Side-chain substitutions in a minibinder against the nucleoid-associated protein RVIR1_04930

The surface covered by the binder was a long, largely hydrophobic face of RVIR1_04930, a nucleoid-associated protein from Gammaproteobacteria. Helices from both ends of the target chain formed this face, presenting leucines and methionines among polar side chains.

Target sequence: MKVDLNNLLKQAQDMQSKMQSAQEELAKIVVTGETGGGLVKIDMDGRHTAKSMWLDPSLLKAILDPILLEETKKIIEELTIGAFNNALQKIEKASRQKLTDLTAQIQTKFTDSAIES

Starting sequence of the 92-residue binder: SKLLREALKPAARGLRNFAGFAPSKDYVELSSPILEIFANILDAELGDSDDEDDKKARRLTKDALDDLKDAKKSGEFDLEAFKAKLKAIEEV

Computed backbone of the complex, before any changes:
């Protein structure tokens, strides 16, 4: 079996470049996580940094009622956690899709390079 | 040979730079076949080499591959330790 080492080096360098480009694309992604049909929205980037949050003002109306305050607080807390988790799921889906595409490309190229005679 | 070690470095660098941008299970699945291919080529081409850098490259690559195999069996993956092993490979 003969390995073409110059071609292997070129394929390894190409893989490094493609992975770096994919990482840069993923880092720039901004997603919006939502719950409650949009009552809470959180923007998060691909480095998992939360960038902004929006609460529908309707969630705040009951906070002025002392009887409903604790229940309203719990609802806001639960919707906020849900929006965070929804944003994380969107980022993980994008990462998984990019990784699946890379895996198919990289495995085929390295196998072909390793077997060349 | 020196050319094979030079091909190993950008492969390790690419894997290390991408680390942390996908769930660990998916990253292990990407990394495993790549490192396995290099480990097999290193064994076939450098198996009898007396060169200390060749021996080191083979050992480091096998060690990193073993981490991935262990992660597949246990379901636990130490990403920072794996990245450190990739960096060691880059520096051979």

The binder's first helix followed the target's N-terminal helix from Leu5 to Leu26. A loop then crossed near target Glu92 and Ser95, and the second helix ran back from target Arg96 past Phe110 to Val3. All structures and binding effects described here were predicted by computation, and none was measured. Each mutant was made from, and compared with, the best design so far, termed the template.

(1) Leu3→Lys with Leu30→Phe was predicted to be helpful. In the first helix, Lys3 kept the leucine's contacts with target Leu5 and Asn6 and added a hydrogen bond to the latter. In the second, Phe30 retained target Leu99 and Thr103 and also reached Met19 and Leu102. The ring plausibly filled the space between the two target helices more fully, although either mutation could have supplied the gain. Both were carried forward.

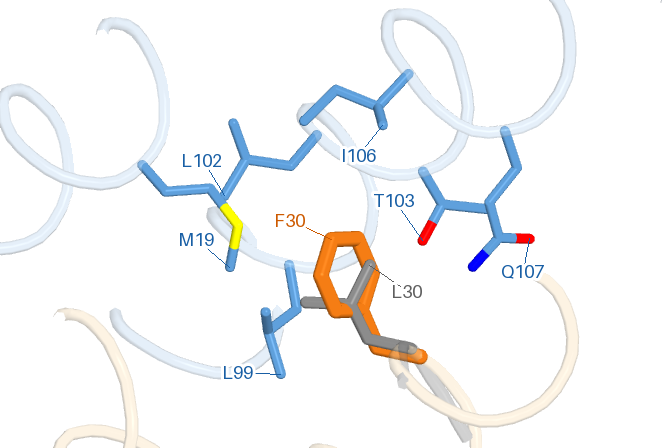
Leu30→Phe, with the old side chain in gray, the new one in orange, and target residues including Met19, Leu99, Leu102 and Thr103 in blue. These views use one predicted model apiece and draw its polar contacts as dashes; the text follows the consensus of the predictions, so the two can differ.

(2) Phe18→Pro and Phe30→Thr gave far lower predicted affinity. Both rings had lain against target Met19 and Leu99, among other residues, and the mutant could not be placed reliably on the target. Proline may have distorted the first helix, while the small, polar threonine offered little hydrophobic surface. The template was retained.

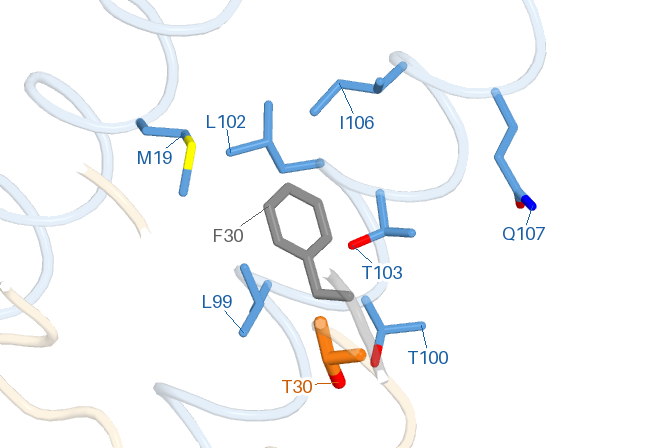
Phe30→Thr, shown with target Met19, Leu99, Leu102 and Thr103.

(3) The pair Leu4→Val and Leu15→Trp was predicted to be very harmful and was discarded. Val4 still met target Leu5, but Trp15 kept only target Met15, whereas leucine had also touched Met19. Binder Lys3 lost its hydrogen bond as well. The bulky indole may have disturbed the seating of the first helix.

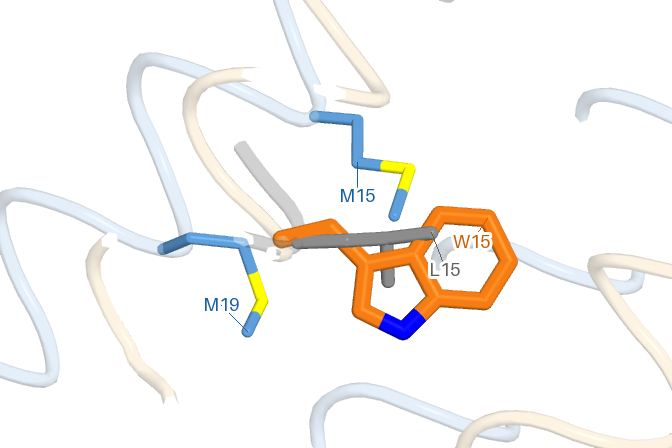
Leu15→Trp beside target Met15 and Met19.

(4) With Ala11→Met and Ala44→Glu, predicted affinity was higher. Ala11 of the first helix had only grazed target Ala12 and Met15, whereas the longer, flexible methionine settled against Met15. Glu44, in the second helix, brushed target Met1 where alanine had had no lasting partner. Added hydrophobic packing seemed the likelier cause, though the mutations were not separated. This mutant became the template.

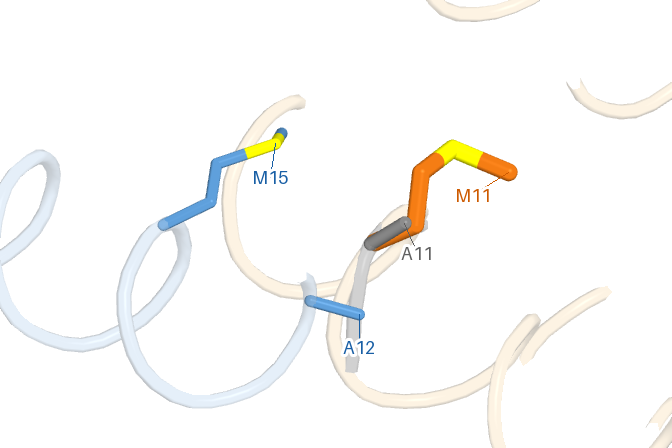
Ala11→Met with target Ala12 and Met15.

(5) Combining Pro23→Trp with Ile41→Phe lowered predicted affinity. In the loop, Trp23 added target His48 and Leu88 to the existing Glu92 contact, and in the second helix Phe41 added target Phe110 to Val3 and Leu8. However, binder Phe18 lost target Leu26 and Leu102, and binder Asp26 approached the like charge of target Glu92. The larger rings apparently cost more centrally than they gained at the edges, and neither was kept.

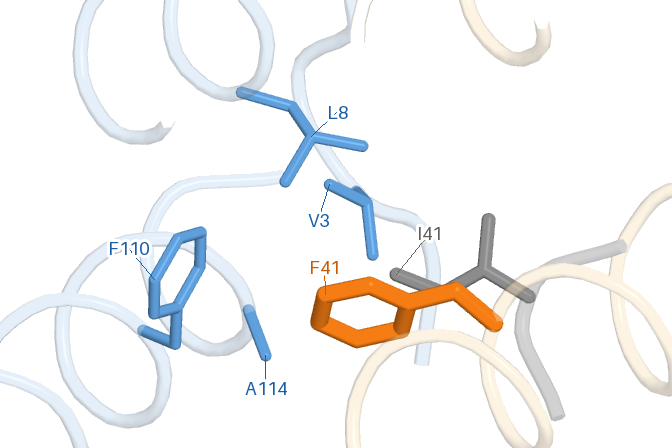
Ile41→Phe among target Val3, Leu8, Phe110 and Ala114.

(6) Ala22→Gly together with Lys69→Arg was predicted to be strongly harmful. The binder's loop alanine had rested on target Leu99, whereas glycine merely skimmed target Ser95. Position 69, in the binder's third helix, made no stable target contact with either side chain. These small differences did not explain so large a loss. The template stayed as it was.

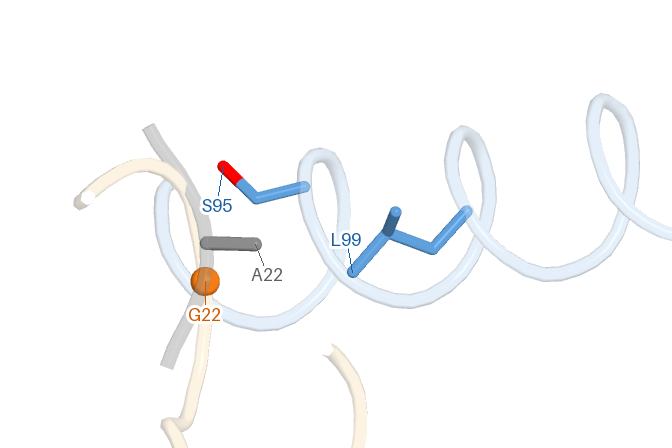
Binder Ala22→Gly near target Ser95 and Leu99.

(7) For Met11→Leu with Phe30→Ile, predicted affinity was lower. Leu11 touched target Gln16 instead of Met15, and Ile30 gained target Ile106 but gave up Met19 and Leu99. The binder shifted, and its Lys3 and Ala7 lost contacts near the target's N-terminus. The branched side chains probably lacked the reach of those they replaced, and the mutant was set aside.

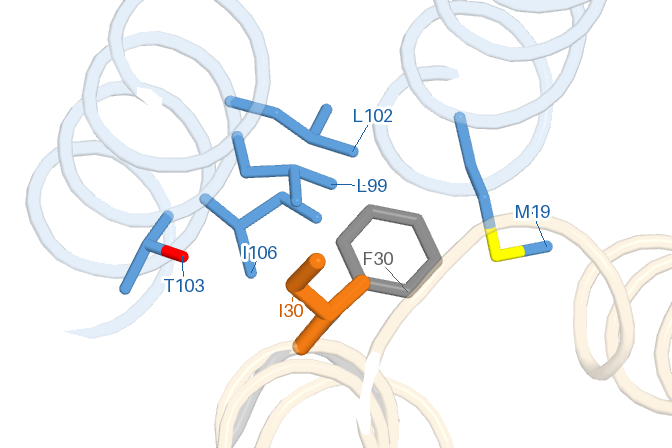
Phe30→Ile with target Met19, Leu99, Leu102, Thr103 and Ile106, the old binder superimposed on the new pose.

(8) Ala22→Gly, now paired with Pro33→Ala, raised predicted affinity. Gly22 had only a glancing contact with target Leu99, but neighbouring binder Phe21 gained packing against target Ala22 and Ser95, and binder Asn17 formed a backbone hydrogen bond with target Gln23. Ala33 lay on target Ile106, where proline had met Gln107. Removing a proline may have regularised the second helix, outweighing lost contacts with target Met15 and Gln16. Since the same glycine had appeared in mutant 6, the outcome seemed to depend on its partner mutation. Both changes entered the template.

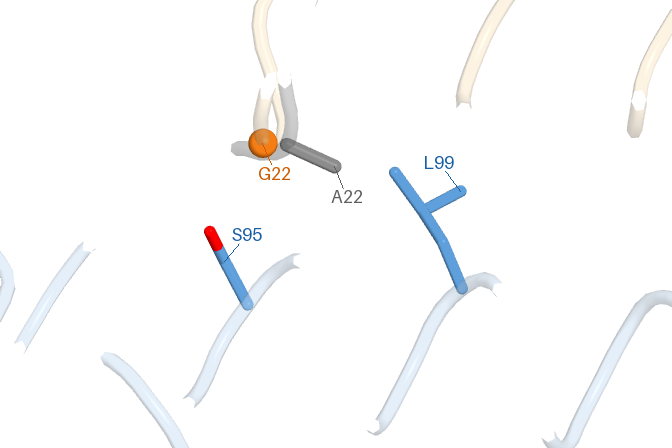
Binder Ala22→Gly alongside target Ser95 and Leu99.

(9) Phe21→Tyr and Ile34→Leu were together predicted to be harmful. The loop phenylalanine had nestled among target Ala22, Gln23, Leu26, Ser95, Lys98 and Leu99. Tyrosine kept Leu26 and Ser95 but moved towards target His48 and Ile91, hydrogen bonding to the backbone of Gly46. Leu34 added target Met19 to its Ile106 contact. The binder shifted and lost contacts at Lys3 and Ala7, perhaps because satisfying the hydroxyl drew the ring out of its pocket. Neither mutation was adopted.

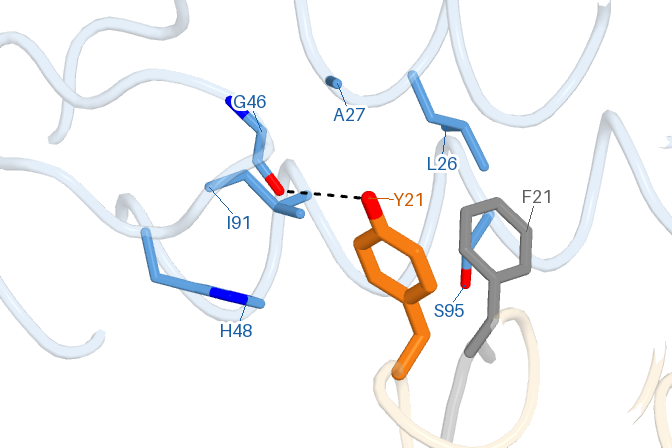
Phe21→Tyr with target Leu26, Gly46, His48, Ile91 and Ser95, the old binder overlaid on the new pose.

(10) The mutant bearing Phe18→Trp and Glu44→Phe had much lower predicted affinity and was dropped. Trp18 kept the phenylalanine's partners, added target Leu26 and Lys98, and hydrogen bonded to the backbone of target Met19, while Phe44 found target Met1. Yet binder Phe21 lost target Ala22 and Leu26, suggesting that the indole competed with it for the same space.

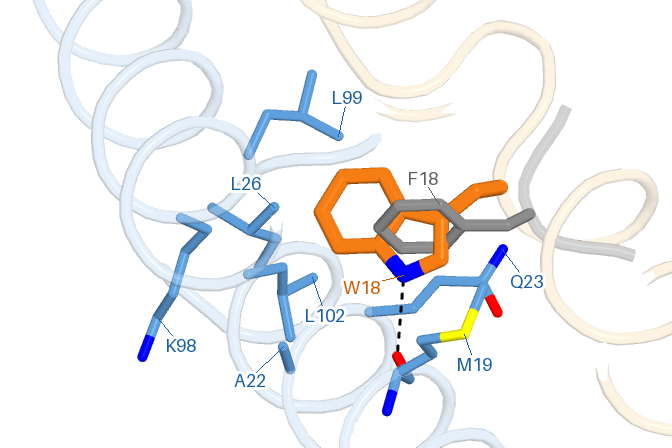
Phe18→Trp amid target Met19, Ala22, Gln23, Leu26, Lys98, Leu99 and Leu102.

(11) Phe30→Leu with Leu46→Val was predicted to be harmful. Phe30 had spanned target Met15, Met19, Leu99, Leu102, Thr103 and Ile106, of which leucine reached only Leu102 and Thr103. Binder position 46 did not engage the target before or after, so the missing ring was the more probable cause, although valine could also have weakened the helix. The template was unchanged.

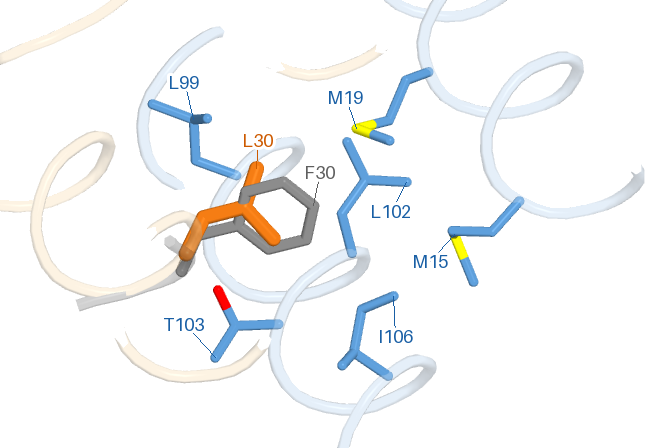
Phe30→Leu with target Met15, Met19, Leu99, Leu102, Thr103 and Ile106.

(12) After Phe38→Ile and Glu45→Phe, both in the second helix, predicted affinity was far lower. Phe38 had leaned on target Leu8 and Phe110, but isoleucine held neither. Phe45 extended from target Val3 to Leu5 and Leu8, which binder Lys3 and Ala7 respectively ceased to touch. The new ring may have displaced the first helix while the lost one left a gap. Both mutations were rejected.

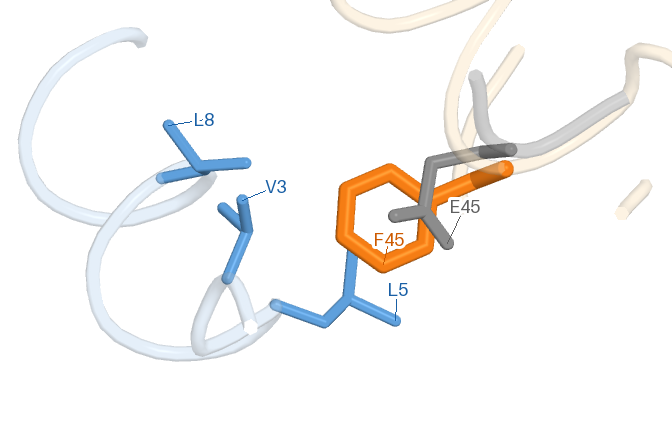
Glu45→Phe with target Val3, Leu5 and Leu8, the old binder superimposed on the new pose.

(13) The reversion Gly22→Ala, accompanied by Ala57→Met, was predicted to be very harmful. The restored alanine regained target Leu99, but binder Phe21 lost target Ala22 and Leu26, and binder Leu15 lost target Met19. In this template the methyl group may have hindered the adjacent ring. Position 57 of the third helix had no persistent target contact in either form, though an effect on the binder's fold could not be excluded. The template stood.

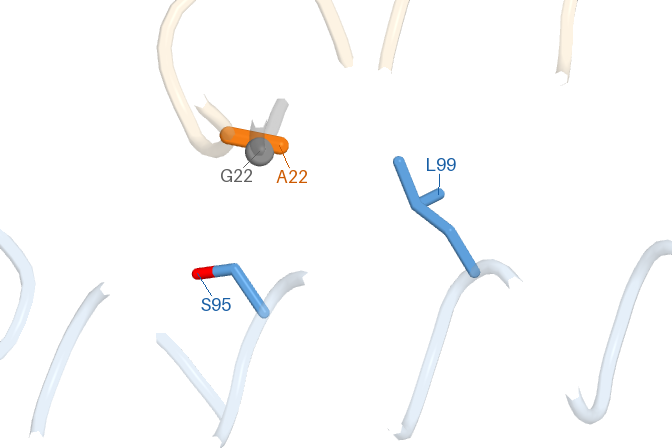
Binder Gly22→Ala next to target Ser95 and Leu99.

(14) Ser1→Trp and Leu4→Phe lowered predicted affinity sharply and were not kept. Trp1, like serine, scarcely met target Leu5, while Phe4 added target Leu8 to its Leu5 contact. Binder Lys3 lost target Leu5 and binder Leu15 lost target Met19, so bulk at the tip may have tilted the first helix.

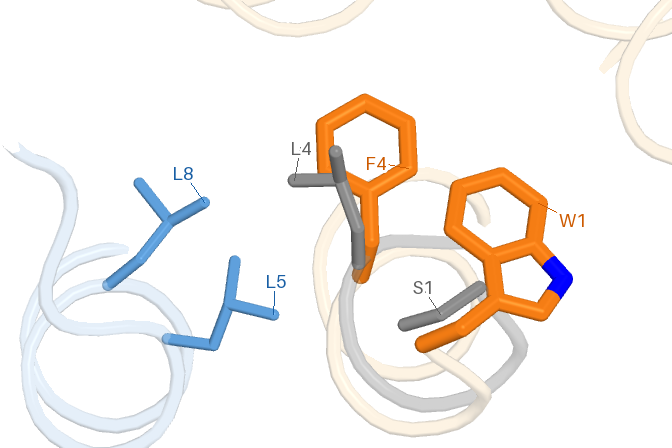
Leu4→Phe and Ser1→Trp beside target Leu5 and Leu8.

(15) Phe21→Leu with Glu45→Asp was predicted to be severely harmful. Of the ring's packing partners, Leu21 retained only target Gln23, though it made a backbone hydrogen bond with target Ser95. The shorter Asp45 only brushed target Val3, on which glutamate had rested. Leucine probably underfilled the pocket between the target helices, but both losses may have counted. Neither mutation was carried forward.

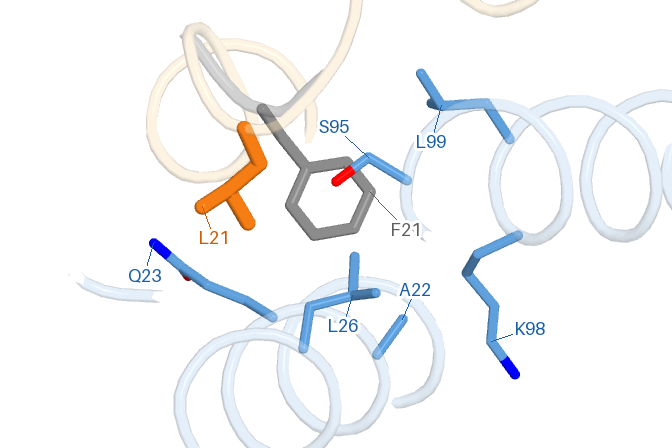
Phe21→Leu among target Ala22, Gln23, Leu26, Ser95, Lys98 and Leu99.

(16) Ala7→Thr and Ile41→Tyr were predicted to be harmless, leaving computed affinity about the same. Thr7 kept target Leu9 but lost Leu8. Tyr41 kept target Leu8, exchanged Val3 for Ala114, and hydrogen bonded to the backbone of target Phe110. Gains and losses appeared to cancel, and the template was not replaced.

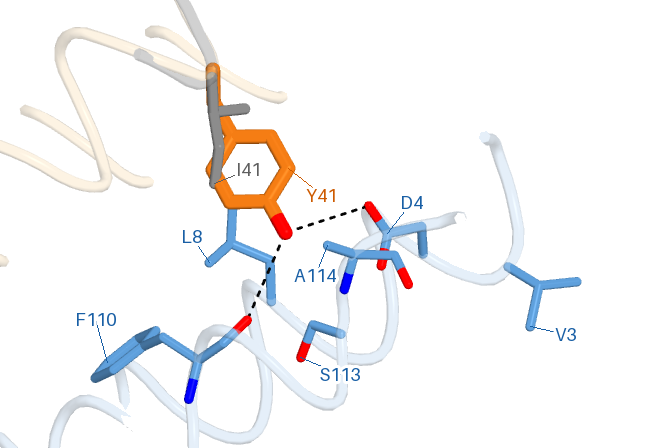
Ile41→Tyr with target Val3, Leu8, Phe110 and Ala114.

(17) Leu15→Val combined with Glu45→Asp gave much lower predicted affinity. Valine, shorter and less suited to a helix, no longer reached target Met19, and Asp45 lost target Val3. Binder Met11 and Ile34 picked up contacts with target Met19, seemingly without compensating. The mutant was discarded.

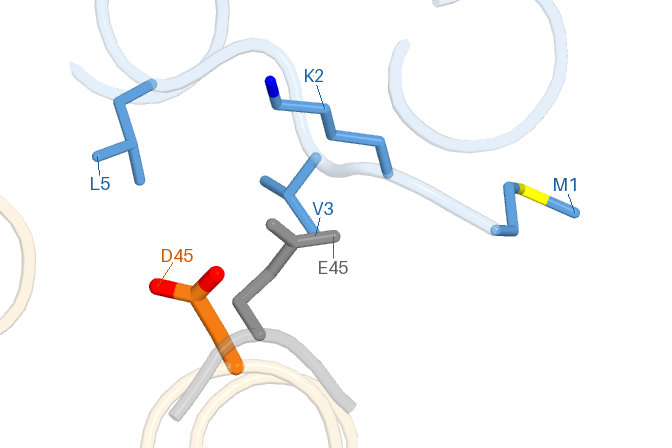
Glu45→Asp near target Met1, Lys2, Val3 and Leu5.

(18) Met11→Arg with Phe21→Val was predicted to be highly harmful, and no dependable model of the complex emerged. Met11 had lain against target Ala12, Met15 and Phe110, a nonpolar patch presumably ill suited to a charge, and valine was probably too small to bridge the target helices as Phe21 had. The template was retained.

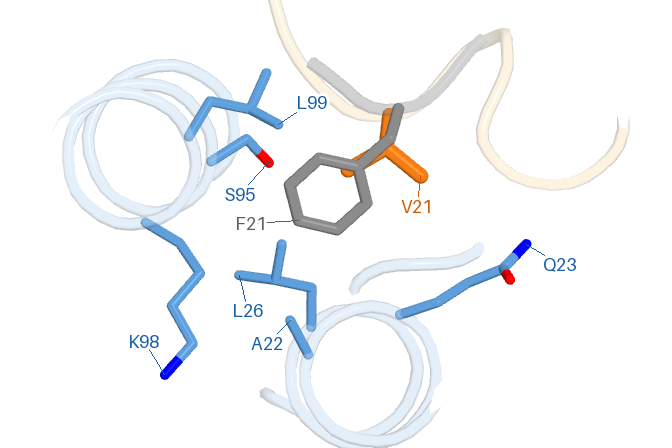
Phe21→Val, shown with target Ala22, Gln23, Leu26, Ser95, Lys98 and Leu99.

The best design overall was mutant 8, whose predicted affinity was far higher than that of the starting binder and whose interface was modelled with confidence. It carried Leu3→Lys, Ala11→Met, Ala22→Gly, Leu30→Phe, Pro33→Ala and Ala44→Glu.

Final sequence: SKKLREALKPMARGLRNFAGFGPSKDYVEFSSAILEIFANILDEELGDSDDEDDKKARRLTKDALDDLKDAKKSGEFDLEAFKAKLKAIEEV

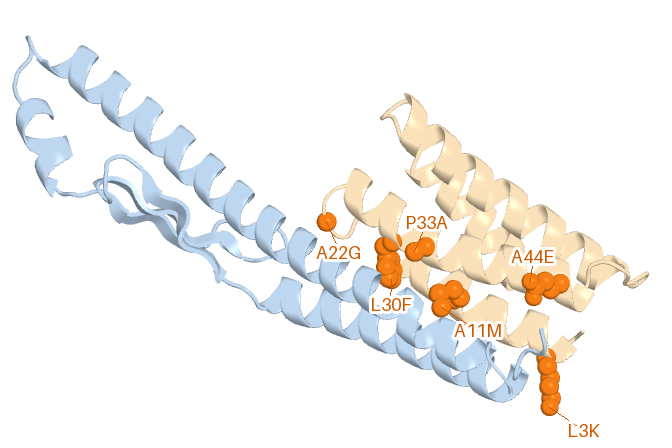
The final complex, with the target in pale blue, the binder in pale orange, and side chains that differ from the start as orange spheres.

Because mutations came in pairs, preferences at single positions remained inferences. The predictions favored phenylalanine at binder positions 18, 21 and 30, each bridging the two target helices around Met19, Leu26, Leu99 and Leu102. Supporting these were medium-sized hydrophobic side chains, Met11 and Leu15, on the target's methionines, and Phe38 on target Leu8 and Phe110. The favored binder also combined Gly22 with Ala33, and placed Lys3 at target Asn6, Glu45 against target Val3, and the never-varied Asp26 in a salt bridge with target Arg96. The predictions disfavored smaller replacements for the central rings, shorter side chains at binder positions 15, 38 and 45, and a charge at position 11. They also generally disfavored added aromatic bulk, as at binder positions 4, 15, 18, 23 and 45, where it came at the expense of existing packing.